The target is a four-helix bundle protein from Bacteroidota.

Target sequence: MNFRISKSIRKQKESKQLIHSIKPDKTVKDQLSRASFSIALNIAEGSGRFSKPDRRNFFIVSRGSVFECVAILDILHDSGNIDKHIFDSFLKRADELSRILFVMIKNLS

Starting nanobody (VHH) sequence: QVQLVESGGGLVQAGGSLRLSCAASGSTSSINNIGWYRQAPGKQRELVAAIFSGDITLYADSVKGRFTLSRDNAKNTVYLQMNSLKPEDTAVYYCNVLWLREYWGQGTQVTVSS

Backbone model:
């Protein structure tokens, strides 16, 4: 089980050791849309495969896209573009989804 | 688990160039979300450049147009090309996974003399 996403981010923010120097623009929002879509698309595609290696690979890509969404939303939150409540809600959902995908990948390995 | 090692720092005159490397090891073929950070003495660590899947890159305003990120997937390495270096760029540079920032390497020192 991997709940490190939310713990890692909270630990860094509590320490106040990082400053955010990147300002989001349309490129960041476009990338978030693509990463979000990739999560669902790869779950759907993987679910339609008989081959264990094929299914596993699609779920691996989906899980990687969850991590990418987290990275983008972290930047958006640090720059004041989304509030803490929305960001924390996403982190909880991302932890849950990453955990589910991890188990699915492990069972296909 | 991703292990990242920074290299390529050094002493350079203002206006010069350096290329930093962030080499990934372990089960690392899927490293899509790397950030380069820097920390000058007495200052907080600052994210200055980020690369995402599809080689989409973002930069802090202080380095935009001077720094360029690129990725070589065959070598599991992300490069930070630093051009037109200024004394203000003097810092220890670190790379890390953007969402997992708990563990930091030793970094690589960049010193820009006037």

Every structure and outcome here is a computed prediction, and nothing has been measured.

Q: What does L58Y do in the binder's CDR2?

A: It comes out far behind the starting design in the prediction. Leu58 rests against target Ile22 and Val28, whereas the mutant cannot be placed reliably on the target. Tyrosine is probably too bulky or too polar for this aliphatic patch.

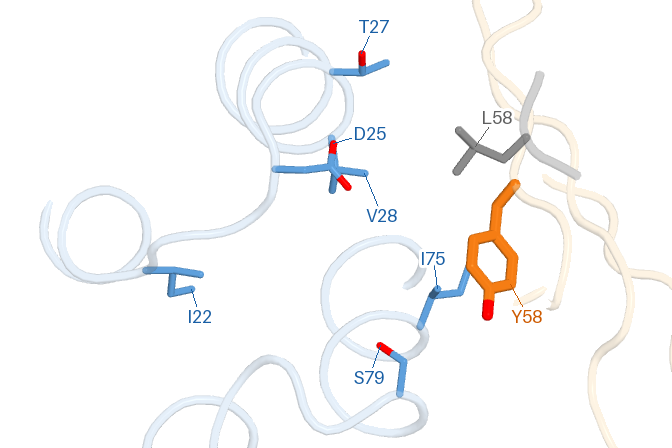
L58Y near target Ile22, Val28 and Ile75, with the old side chain gray, the new one orange and target residues blue. Dashes in these pictures mark polar contacts in a single prediction; some don't hold up in repeat predictions, and the text doesn't count them.

Q: How does I56D+L100F fare?

A: By the score it is far inferior to the start. Binder Ile56 in CDR2 lies against target Gln31, and binder Leu100 in CDR3 only grazes target Ser8. No dependable complex emerges, and the added charge cannot be judged apart from the added ring.

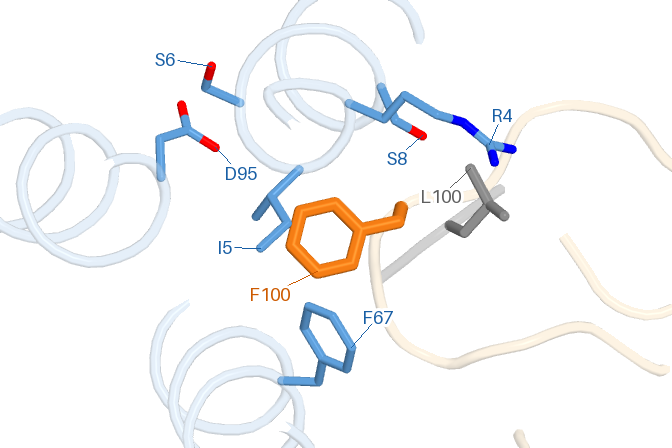
L100F, overlaid near target Ile5, Ser8 and Phe67.

Q: What about S53I+W99Y?

A: The pair is predicted to impair binding greatly, leaving the binder's placement uncertain. In CDR2, Ser53 hydrogen-bonds to target Gln31 and Glu68 through both backbone and side chain, while CDR3 Trp99 covers target Ile5 and Phe67. Losing the hydroxyl, shrinking the ring, or both could be responsible.

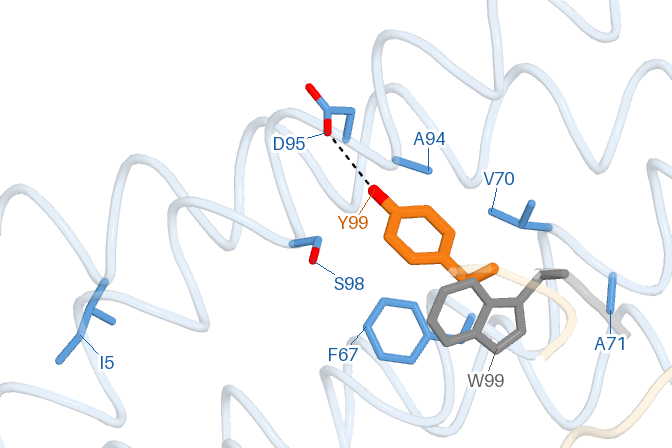
W99Y beside target Ile5, Phe67 and Val70.

Q: What follows from I56V?

A: This mutant comes out ahead in the prediction and becomes the current lead. Binder Val56 meets target Gln31 as isoleucine does, keeping a branched shape with one carbon fewer. The contacts do not explain the gain.

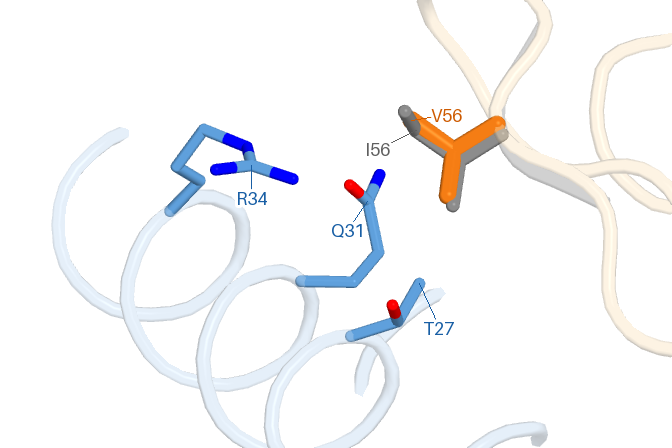
I56V with target Thr27, Gln31 and Arg34.

Q: How does L100E compare with the current lead?

A: It scores about the same and is not kept. In the current lead, binder Leu100 leans on target Phe3, but glutamate finds no lasting partner. Binder Arg101 gains a salt bridge to target Asp78, while binder Gln44, Arg45 and Ser53 lose backbone-involving hydrogen bonds to target Lys16, Gln17 and Gln31, respectively. These shifts may offset one another.

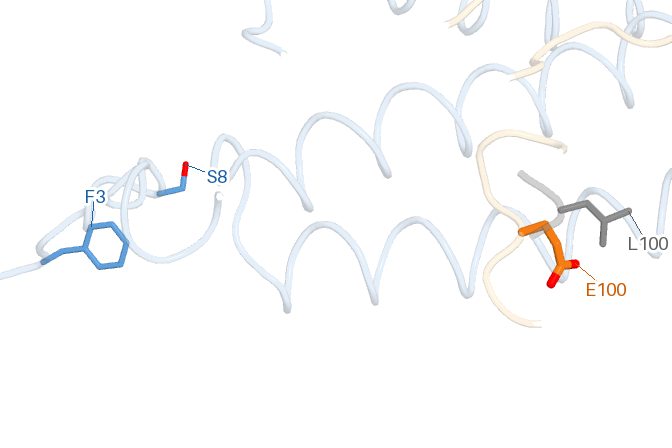
L100E near target Phe3 and Ser8.

Q: What happens with V56L+T57L?

A: Predicted binding is greatly impaired, and no trustworthy arrangement is found. Binder Val56 contacts target Gln31, and binder Thr57 just brushes target Thr27. Both changes remove branching next to the backbone, which might reshape CDR2, but neither is tested alone.

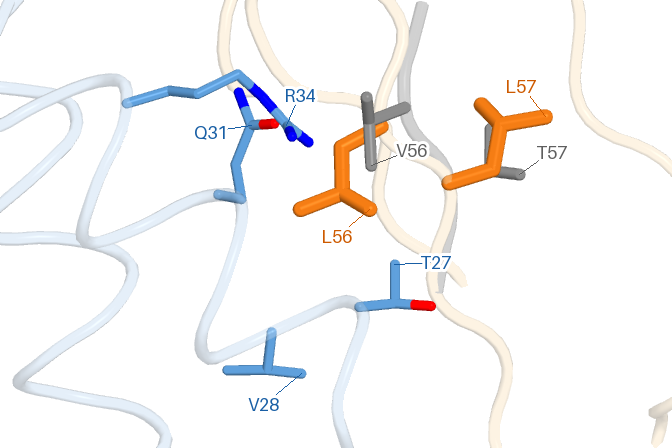
V56L+T57L, overlaid near target Thr27, Val28 and Gln31.

Q: What does S53N do by itself?

A: It falls far behind in the prediction. Binder Ser53 bonds to target Gln31 and Glu68, and although asparagine can also form hydrogen bonds, the mutant has no reliable placement. This suggests the site needs serine's small size and geometry as well as polarity.

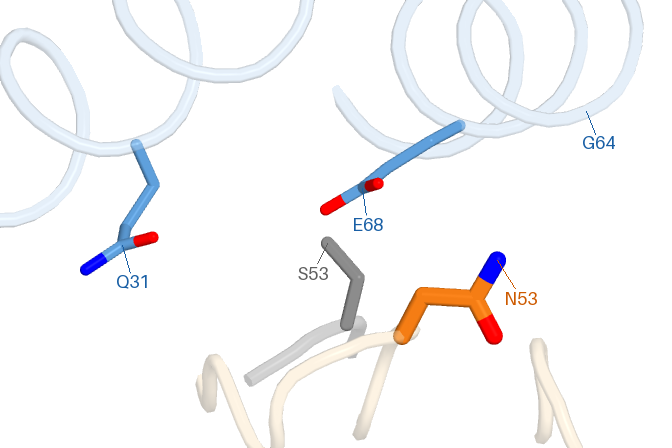
S53N with target Gln31, Gly64 and Glu68.

Q: Where does the CDR3 pair L98V+E102A stand?

A: It is far inferior by the score. The binder docks differently: Val98 still reaches target Ala71, as Leu98 does, but Ala102 loses the contact Glu102 makes with target Ser8. Shorter side chains may support the original orientation less well, though their separate roles are unknown.

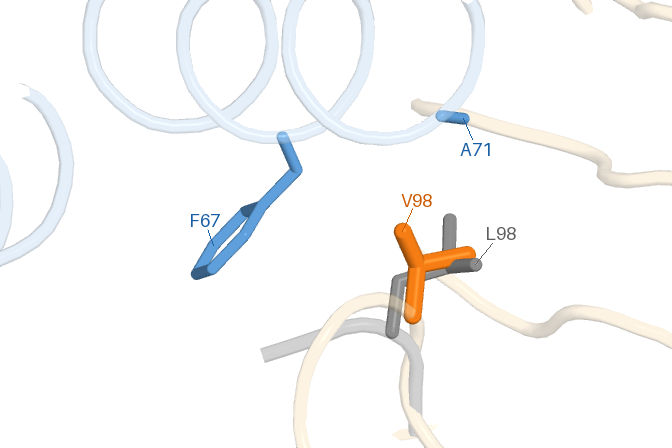
L98V, overlaid near target Phe67 and Ala71.

Q: What is the effect of W99M+L100I?

A: It is predicted to impair binding. In the current lead, binder Trp99 contacts target Phe3 and Phe67, and Met99 adds target Ile5 and Val70. However, binder Ile100 only skims target Phe3, and binder Arg101 no longer rests on target Gln12. A flexible chain may substitute poorly for a broad ring despite touching more residues, but either change could be the cause.

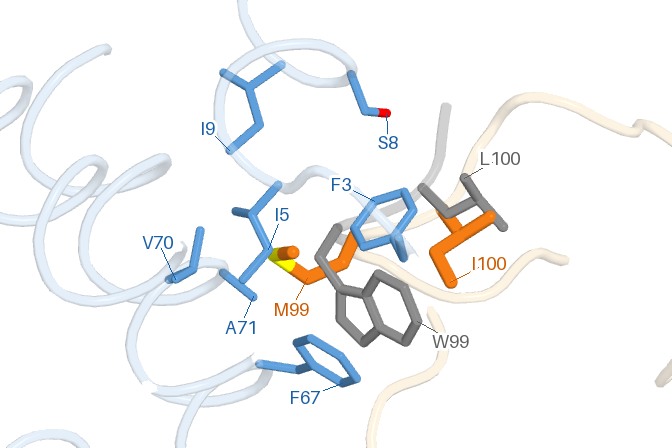
W99M+L100I among target Phe3, Ile5, Phe67 and Val70.

Q: How does Y59V in CDR2 turn out?

A: It is about level in the prediction, so the current lead stays. Either side chain hardly reaches target Ile22, which suggests the ring contributes little. Binder Arg45 loses a backbone hydrogen bond to target Gln17 at no evident cost.

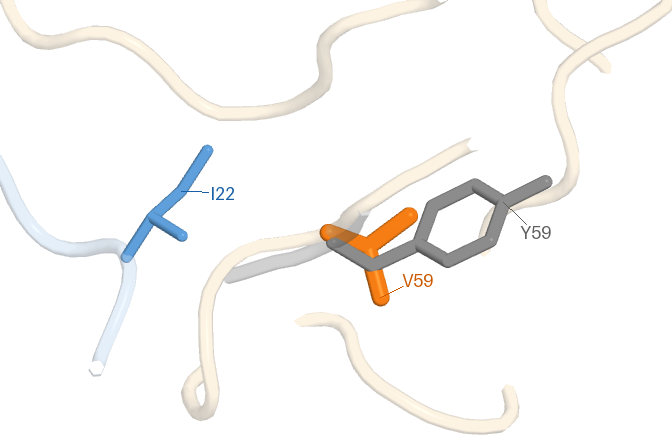
Y59V next to target Ile22.

Q: What comes of S53K+V56H?

A: This mutant lands far behind in the prediction, without a credible docking. Binder Ser53 and Val56 both meet target Gln31, so larger residues may crowd it. Lysine could in principle pair with target Glu68, but opposite charges do not guarantee a fit.

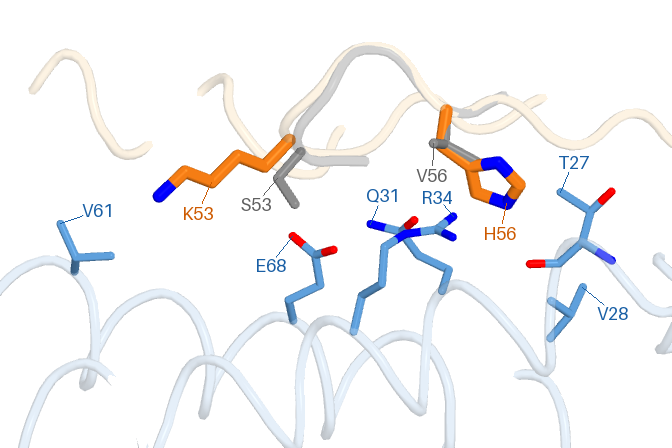
S53K+V56H, overlaid near target Gln31, Arg34 and Glu68.

Q: And L100G?

A: The score rates it far inferior. Binder Leu100 touches target Phe3, and with glycine the complex becomes uncertain. Since glutamate gives up that contact harmlessly, the likelier cause is that glycine makes the CDR3 backbone too flexible.

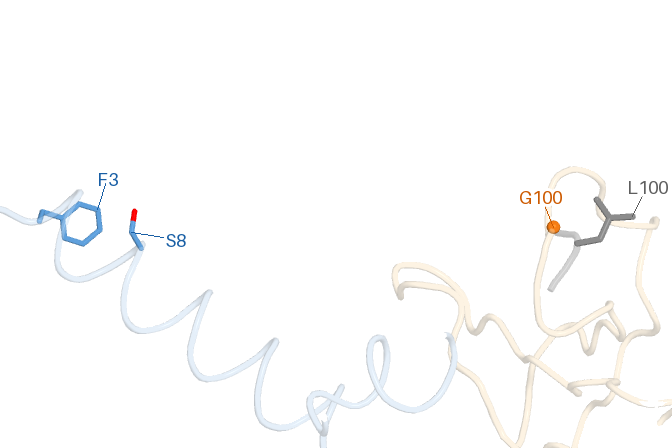
L100G beside target Phe3 and Ser8.

Q: What happens with L58I+R101K?

A: It is predicted to improve binding, and both changes join I56V in the current lead. Binder Ile58 keeps target Ile22 and Val28 but lets go of Thr27. Like arginine, binder Lys101 contacts target Leu18 and forms a salt bridge with Asp74, while trading contact with target Gln12 for a backbone hydrogen bond to Ser8. Framework Asp61 also gains a salt bridge to target Lys23. Similar chemistry in new shapes may fit better, but neither change can be credited alone.

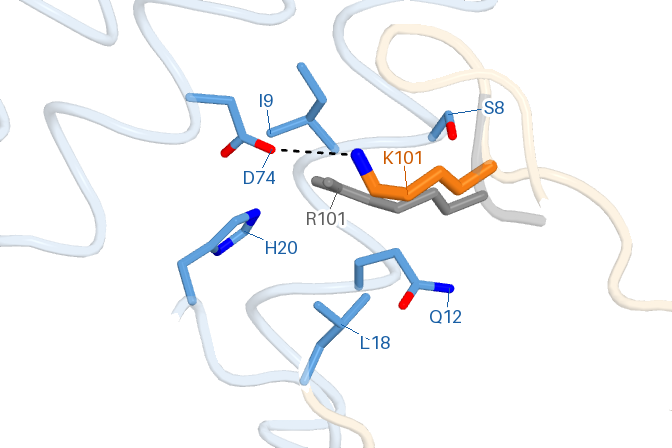
R101K with target Ser8, Gln12, Leu18 and Asp74.

Q: How does F52L+E102R fare?

A: It trails the current lead by a wide margin in the prediction, with no dependable placement. In CDR2, Phe52 lies across target Gln31, Glu68 and Ile72, while binder Glu102 now only grazes target Ser8. Either losing the ring or reversing the charge could matter.

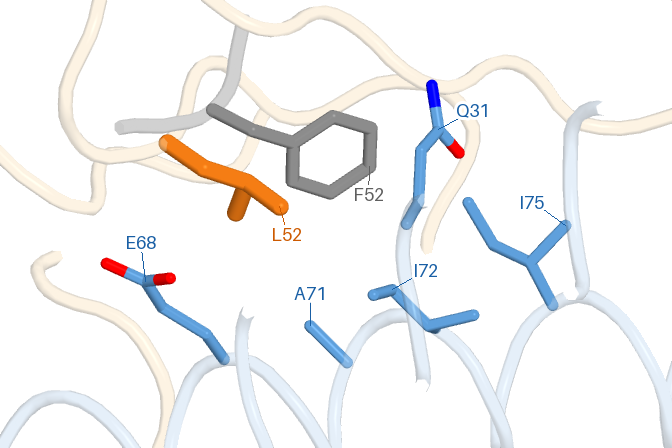
F52L facing target Gln31, Glu68 and Ile72.

Q: What about N33S+Y59I?

A: It is inferior by the score. In CDR1, Asn33 touches and hydrogen-bonds to target Glu68, which the shorter serine scarcely reaches. Binder position 59 stays at the fringe of target Ile22, and binder Asn32 gains a hydrogen bond to the backbone of target Gly64. The lost Glu68 bond is a plausible cause, though N33S is not tested alone.

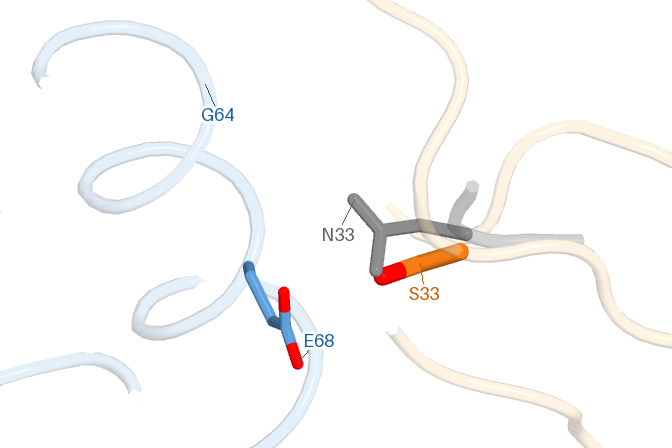
N33S near target Gly64 and Glu68.

Q: What does F52I+S53F do?

A: The prediction puts it far behind. The binder moves to another surface, with Ile52 against target Phe90 and Phe53 among target residues including Ile39, Phe90 and Leu97. These mostly hydrophobic contacts apparently cannot replace the packing and hydrogen bonds at target Gln31 and Glu68.

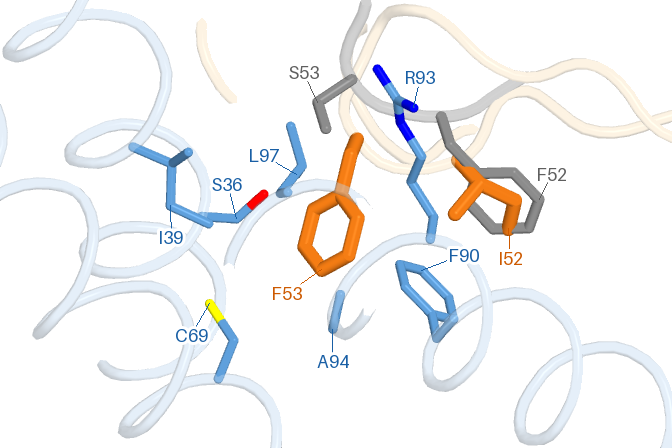
F52I+S53F, overlaid near target Ile39, Phe90 and Leu97.

Q: How does F52I+Y59D compare?

A: It is predicted to impair binding severely, and no reliable complex results. The binder loses the Phe52 ring that covers target Gln31, Glu68 and Ile72, and gains a charge near hydrophobic target Ile22. Every mutant lacking Phe52 falls far behind, but each also carries a second change.

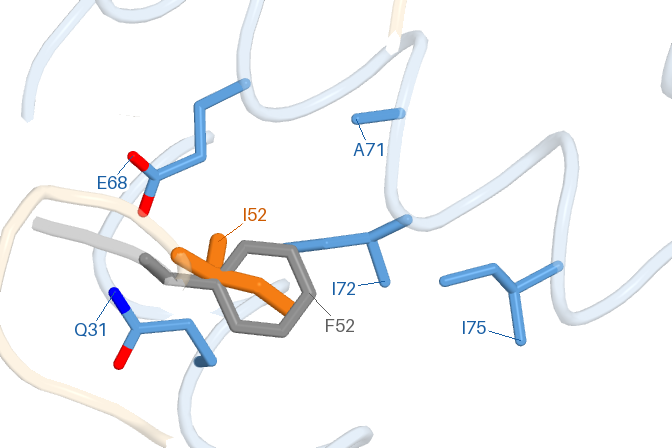
F52I, overlaid near target Gln31, Glu68 and Ile72.

The best design overall is I56V+L58I+R101K. It comes out far ahead of the start in the prediction, and its interface is modelled with moderate confidence.

Final sequence: QVQLVESGGGLVQAGGSLRLSCAASGSTSSINNIGWYRQAPGKQRELVAAIFSGDVTIYADSVKGRFTLSRDNAKNTVYLQMNSLKPEDTAVYYCNVLWLKEYWGQGTQVTVSS

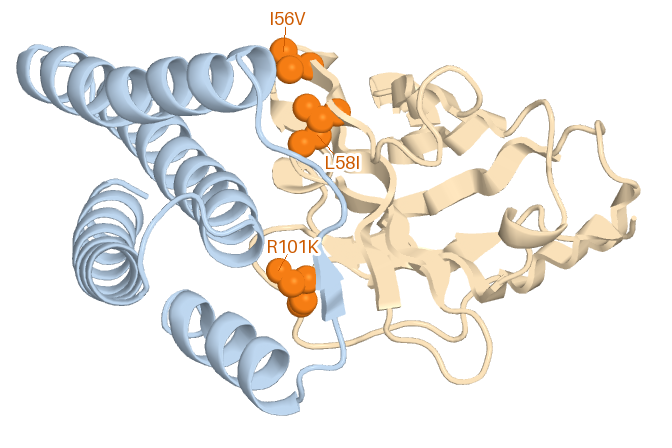
The final complex, with the target pale blue, the binder pale orange and the side chains of I56V+L58I+R101K as orange spheres.

The predictions favor a binder that meets target Gln31 and Glu68 with a small hydrogen-bonding serine at 53, probably supported by aromatic Phe52 and polar Asn33. They also favor compact aliphatic residues nearby: Val56 against target Gln31, and leucine or isoleucine at 58 against target Ile22 and Val28.

In CDR3, the favored design sets hydrophobic Leu98 and Trp99 on the target patch of Phe67, Val70 and Ala71, with a positive charge at 101 for target Asp74. The unchanged framework also carries the interface. Binder Arg45 and Leu47 pair with the target backbone around Ile19, binder Tyr37 and Trp104 cover target Leu18, and binder Asp61 pairs with target Lys23.

Binder positions 59 and 100 tolerate valine and glutamate, respectively. The predictions argue against larger residues at 53, tyrosine at 58 and glycine at 100, and, on evidence from paired changes only, against replacing Asn33, Phe52, Leu98 or Trp99.